# Mutating a helical minibinder against a LysR family regulator

The site on this target, a LysR family transcriptional regulator from Pseudomonadota, posed a problem of mixed chemistry. Nonpolar side chains lay among serines, exposed backbone groups and charges of both signs, so a binder had to cover hydrophobic surface while compensating the polar groups it removed from water.

Target sequence: MPASRIPSLNWLRVFEAAAQTESFARAAERLNMSAAAVSQQIKALESHLGRELFTREAKRVVLTEVGRSFLPAVQQSLYSVETTAAALFGTR

Starting sequence of the 91-residue minibinder: SRREKLLKQAEETKKQLEEYKEKVEEYRKNGDDDDDDDVEKDFKYFIWFILDFLDIILEEFGPPFDVDPDNLDFDELIEKFDELIEFLKNA

All structures and binding effects described here were computed, and experiments would be needed to confirm them. Each mutant was made from, and compared with, the best design so far, called the parent. Residues belong to the binder unless labelled as the target's.

## F to N at position 53 and L to A at position 54

Both mutations fell in the binder's second helix, where F53 rested against target A25 and L54 had no consistent target contact. The mutant was strongly disfavored by the calculation. No reliable binding geometry emerged. Removing two large nonpolar side chains may have disturbed the interface or the binder's own packing, but their effects could not be separated.

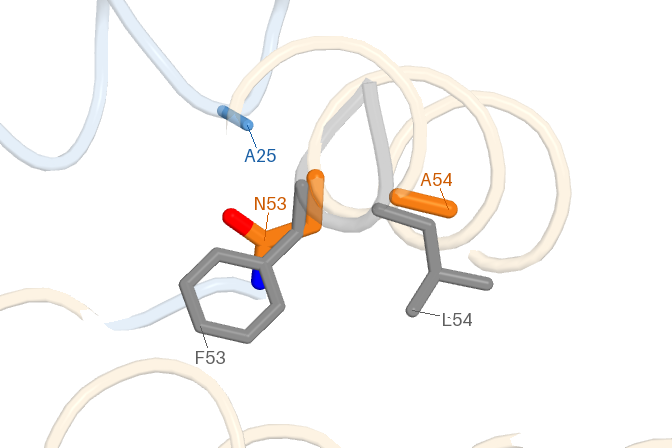
F to N at position 53 and L to A at position 54, with old side chains in gray, new ones in orange and target A25 in blue. The close-ups each come from a single predicted structure, whose polar contacts are dashed; a bond that most other predictions lack is treated as absent in the text.

## D to L at position 52

Leucine replaced an aspartate that touched target S23 and A25, hydrogen-bonded to the backbone of target F24 and formed a salt bridge with target R56. This mutation was predicted to be severely deleterious, and the binder could not be placed with confidence. Leucine is close to aspartate in size but has neither a charge nor a side-chain acceptor, which suggested that the carboxylate was what mattered.

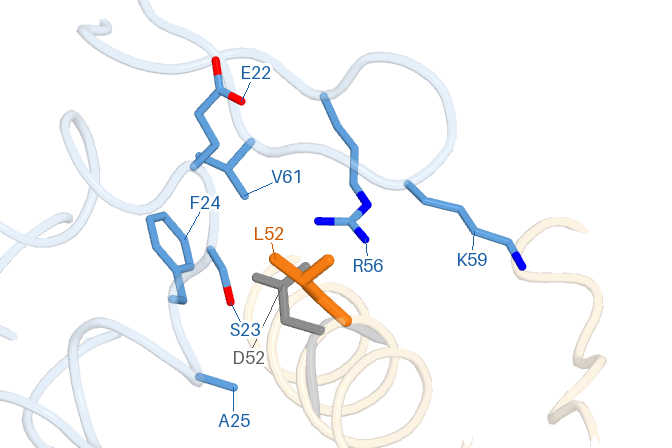
D to L at position 52, overlaid on the parent's pose, with target residues including S23, F24, A25 and R56.

## L to W at position 51 and D to Y at position 52

Aromatic residues replaced L51, which lay against target R56, and D52, which linked that arginine to the backbone of target F24. The mutant underperformed badly in silico and gave no dependable complex. Loss of the carboxylate could have been enough, although the added bulk may also have contributed.

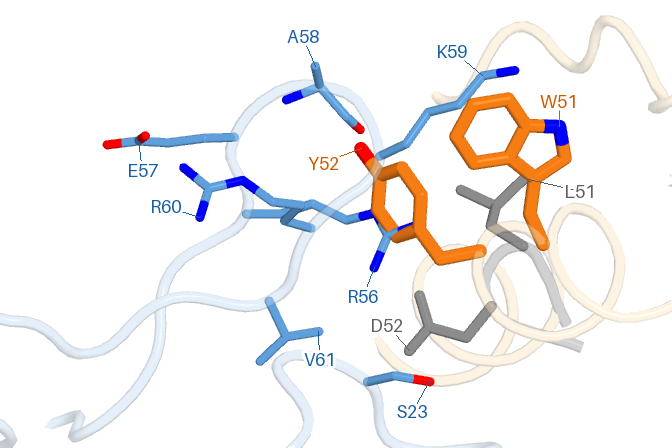
L to W at position 51 and D to Y at position 52, overlaid on the parent's pose, with target residues including S23 and R56.

## K to R at position 8

This mutation exchanged one basic residue for another in the first helix, where K8 had no regular partner on the target. It was predicted to be neutral and was not kept. The model gained a backbone hydrogen bond between binder F46 and target S39, but R8 itself stayed out of the interface.

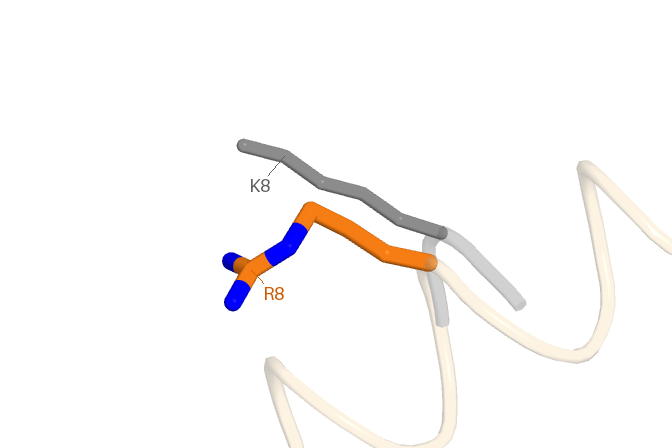
K to R at position 8, with no target residue near enough to be drawn.

## D to S at position 38

Serine replaced D38, a second-helix residue without persistent target contacts. The calculation showed no real preference, so the parent was retained. S38 only grazed target K43, apparently too lightly to matter.

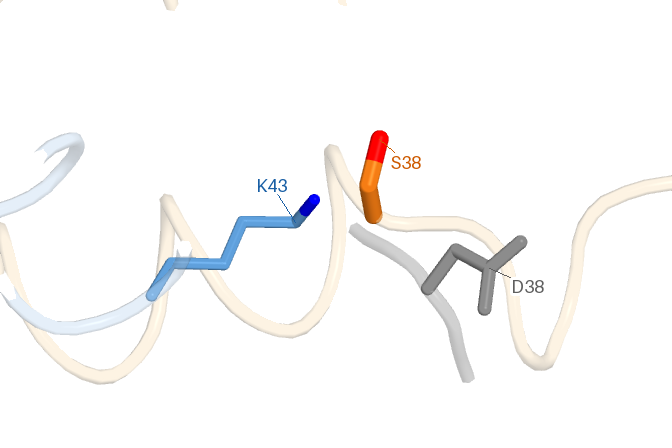
D to S at position 38 near target K43, with the parent overlaid on the mutant's pose.

## R to Y at position 2

Tyrosine replaced the arginine that formed a salt bridge with target E29. The mutant performed about as well as the parent in silico and was not adopted. Y2 made only marginal contact with target E29, so the salt bridge seemed dispensable in this parent, at least with another large side chain in its place.

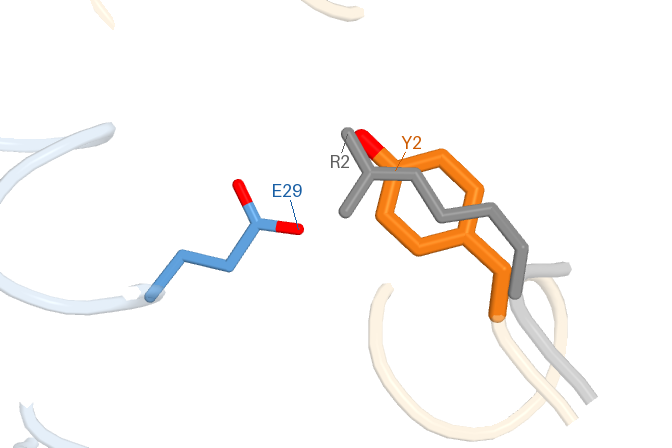
R to Y at position 2, beside target E29.

## F to E at position 53

Glutamate replaced the phenylalanine that touched target A25, with L54 left intact. The predicted effect was strongly deleterious, and no trustworthy pose was obtained. A small nonpolar partner offers nothing to offset the desolvation of a charge. Both mutants with a polar residue here had fared poorly, suggesting a need for hydrophobic character, whether for the interface or for the binder's fold.

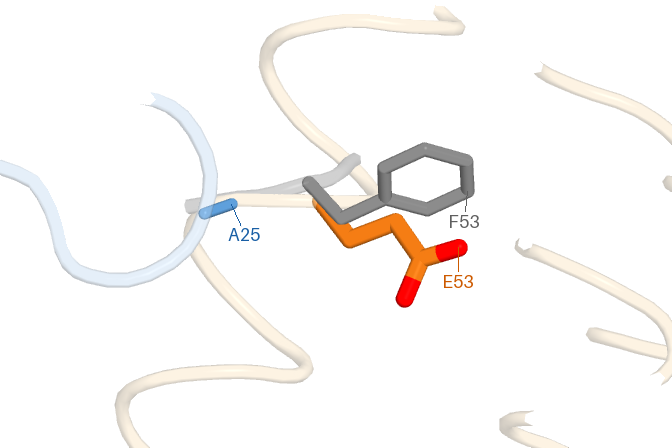
F to E at position 53, beside target A25.

## K to R at position 41 and D to E at position 42

Both mutations preserved charge while lengthening the side chain. K41 had no lasting target contact, whereas D42 formed a salt bridge with target K43. The mutant outperformed the starting design in silico and became the parent.

R41 lay against target K43, formed a salt bridge with target E46 and hydrogen-bonded to target S47. E42 gave up the old salt bridge but contacted target S39, Q40 and K43, with a hydrogen bond to the glutamine. A backbone hydrogen bond appeared between binder F46 and target S39, while binder K44 lost its salt bridge to target E52. Longer reach probably let the pair engage more of this polar target helix, though neither mutation was tested alone.

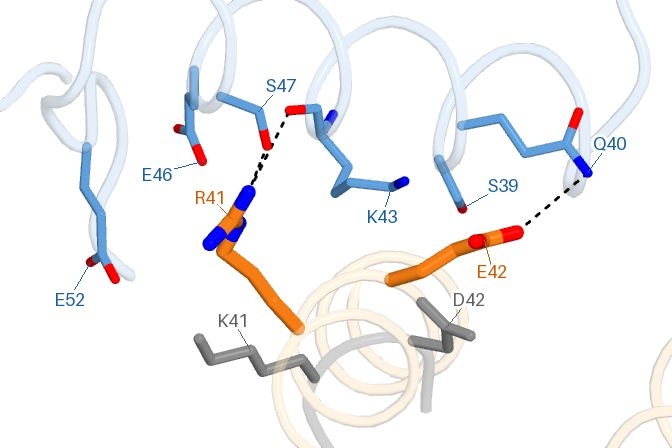
K to R at position 41 and D to E at position 42, with target S39, Q40, K43, E46, S47 and E52.

## Q to I at position 9

Isoleucine replaced a first-helix glutamine that only brushed target E29. The mutation was predicted to be beneficial and was carried forward. I9 settled against target E29, and K5 gained a hydrogen bond to target N32, while Q16 lost one to the backbone of target A36. The branched side chain may have fitted the aliphatic part of the glutamate better, or shifted the first helix favorably.

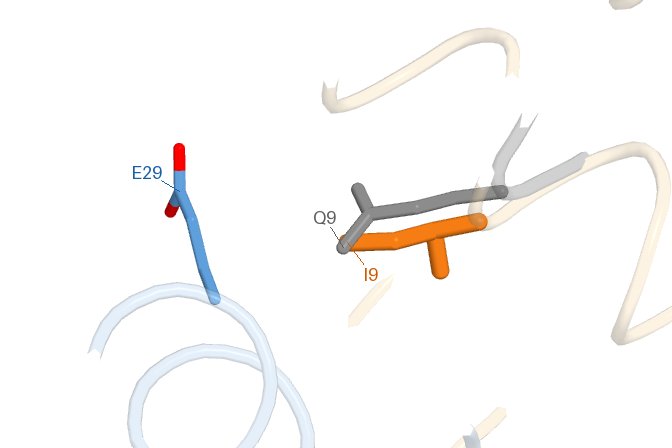
Q to I at position 9, beside target E29.

## E to L at position 59

Leucine replaced the second-helix glutamate that formed a salt bridge with target R26. The calculation disfavored this mutant. L59 scarcely reached the arginine, so a charge pair had apparently been lost with little nonpolar contact in return.

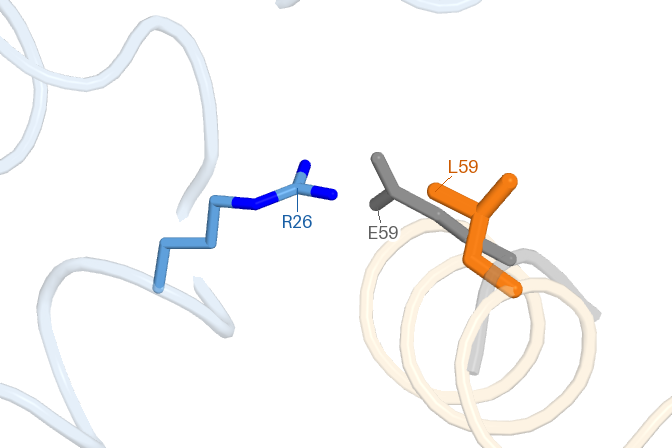
E to L at position 59, beside target R26.

## K to R at position 14

Arginine replaced K14, which had no stable contact with the target. The result was neutral in silico, and the parent stood. R14 likewise found no partner, and renewed contact between binder F53 and target A25 brought no evident advantage.

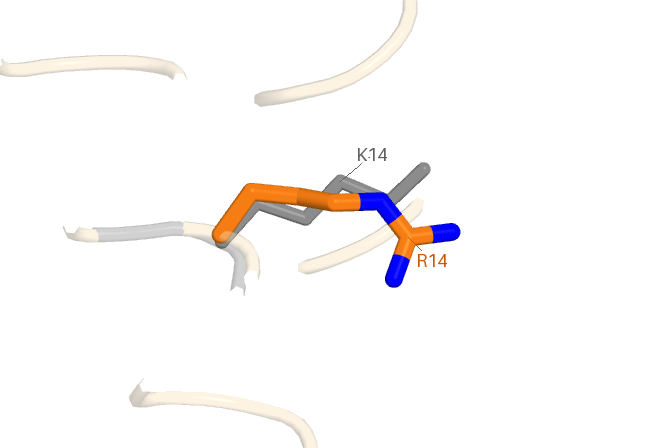
K to R at position 14, with no target residue close enough to show.

## I to V at position 9 and D to Y at position 52

This mutant shortened I9, which touched target E29, and replaced D52, the partner of target S23, F24, A25 and R56. It underperformed the parent by a wide margin in silico, and its binding geometry was uncertain. The valine's effect was not isolated. However, every mutant lacking D52 had suffered similarly, making loss of that carboxylate the likelier cause.

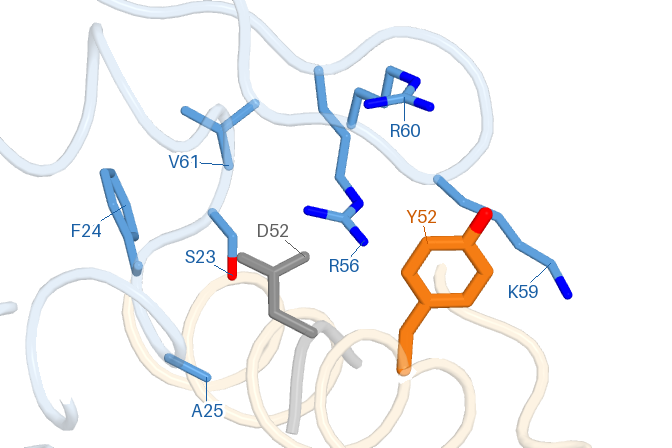
D to Y at position 52, overlaid on the parent's pose, with target residues including S23, F24, A25 and R56.

## L to Y at position 6 and E to R at position 59

Tyrosine replaced L6, which skimmed target E29, and arginine replaced E59, the salt-bridge partner of target R26. Together the mutations were predicted to be deleterious.

Y6 remained peripheral, and R59 held no regular target contact. In the first helix, K5 traded its hydrogen bond to target N32 for contact with target E29, which I9 no longer touched. Q16 gained hydrogen bonds to target S34 and the backbone of target A36. As with leucine at position 59, the missing salt bridge was a plausible cause, perhaps compounded by repulsion, although a contribution from Y6 could not be excluded.

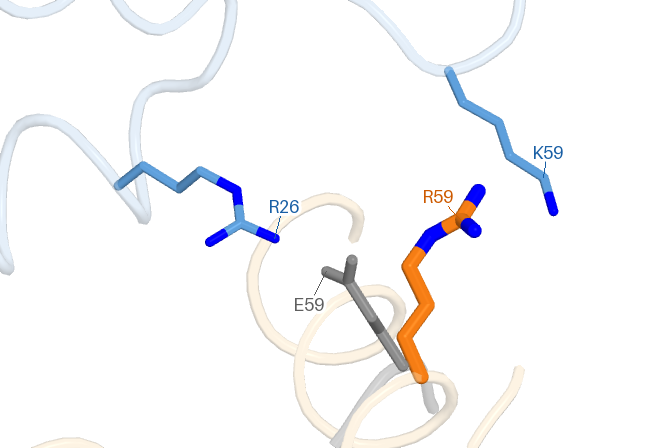
E to R at position 59 of the binder, with target R26 and K59.

## R to A at position 2

Alanine replaced R2, which in this parent lay against target E29 and formed a salt bridge with it, while sitting near the like charge of target R26. The mutant was heavily disfavored by the calculation.

A2 had no sustained target contact. K5, I9 and I56 also lost their respective contacts with target N32, E29 and A25, although Q16 gained hydrogen bonds to target S34 and A36. Because tyrosine had been tolerated here, charge alone was an incomplete explanation. The position may have needed a large side chain, or this later parent may have depended more on the arginine.

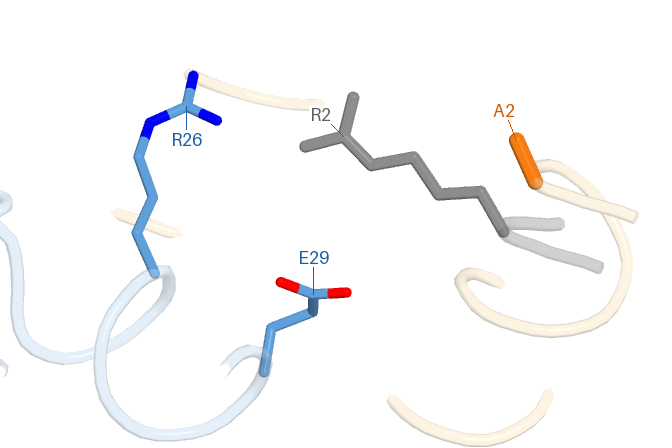
R to A at position 2, with target R26 and E29.

## Q to E at position 16

Glutamate replaced a glutamine that rested on target A36, adding a charge with little change of shape. The calculation favored the mutant, which became the parent.

E16 kept that contact and hydrogen-bonded to target S34 and to the backbone of target A35 and A36. These residues lay at the start of a target helix, where free backbone NH groups and the helix dipole probably suited a carboxylate. Meanwhile, K5 exchanged its hydrogen bond to target N32 for packing and a salt bridge with target E29, and I9 lost its contact with that glutamate.

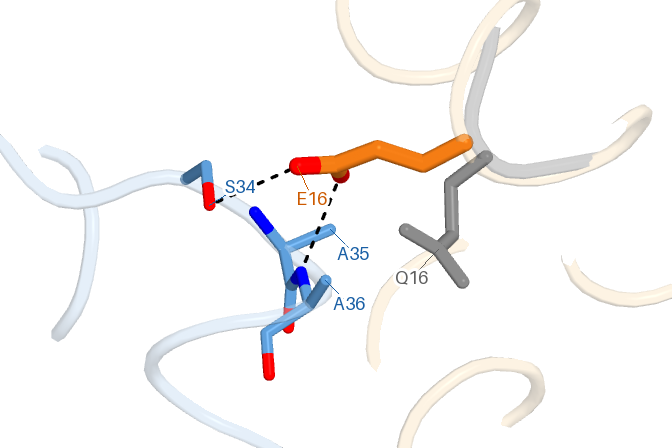
Q to E at position 16, with target S34, A35 and A36.

## N to S at position 30

Serine replaced N30, a first-helix residue that did not consistently meet the target. The mutation was predicted to be neutral and was not retained. S30 also stayed clear of the target, which probably explained the indifference.

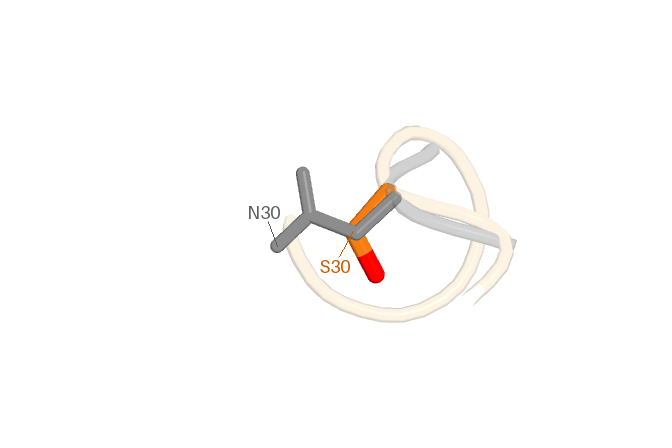
N to S at position 30, with no target residue near enough to appear.

## The final design

The best design combined K to R at position 41, D to E at position 42, Q to I at position 9 and Q to E at position 16. It far outperformed the starting design in silico, and its interface was predicted with confidence.

Final sequence: SRREKLLKIAEETKKELEEYKEKVEEYRKNGDDDDDDDVEREFKYFIWFILDFLDIILEEFGPPFDVDPDNLDFDELIEKFDELIEFLKNA

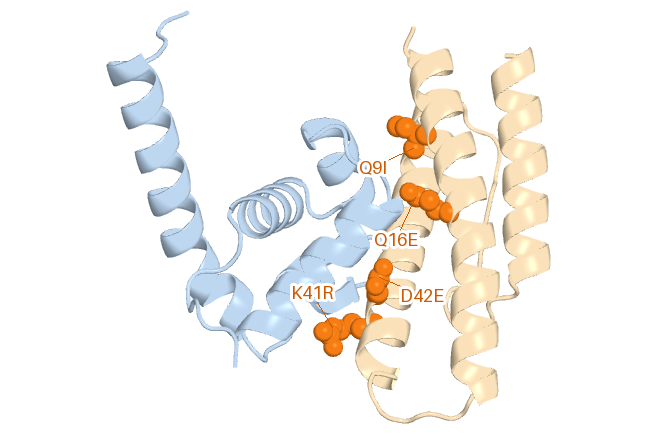
The final complex, with the target in pale blue, the binder in pale orange and side chains that differ from the start as orange spheres.

## What the predictions favored

The modelled interface centred on the binder's second helix. Aromatic Y45, W48 and F49 gathered around target F24, while F46 covered target A35, L51 met target R56, and I56 touched target A25 and R26. None was mutated alone, so their roles were inferred from contacts. Position 53 appeared to prefer a hydrophobic residue, even though F53 had no steady target contact in the final model.

Around this core, the predictions favored carboxylates at positions 52 and 16, where they could accept hydrogen bonds from the target's backbone, and at position 59, opposite target R26. They also favored the longer charged pair R41 and E42 along the target helix bearing K43 and E46. Near target E29, the preferred arrangement had basic R2 and K5, plus isoleucine at position 9, although its direct contact did not persist.

The changes to avoid were removing the negative charge at position 52 or 59, making position 53 polar, and truncating position 2 to alanine. Mild substitutions at positions 8, 14, 30 and 38 made little difference to predicted binding.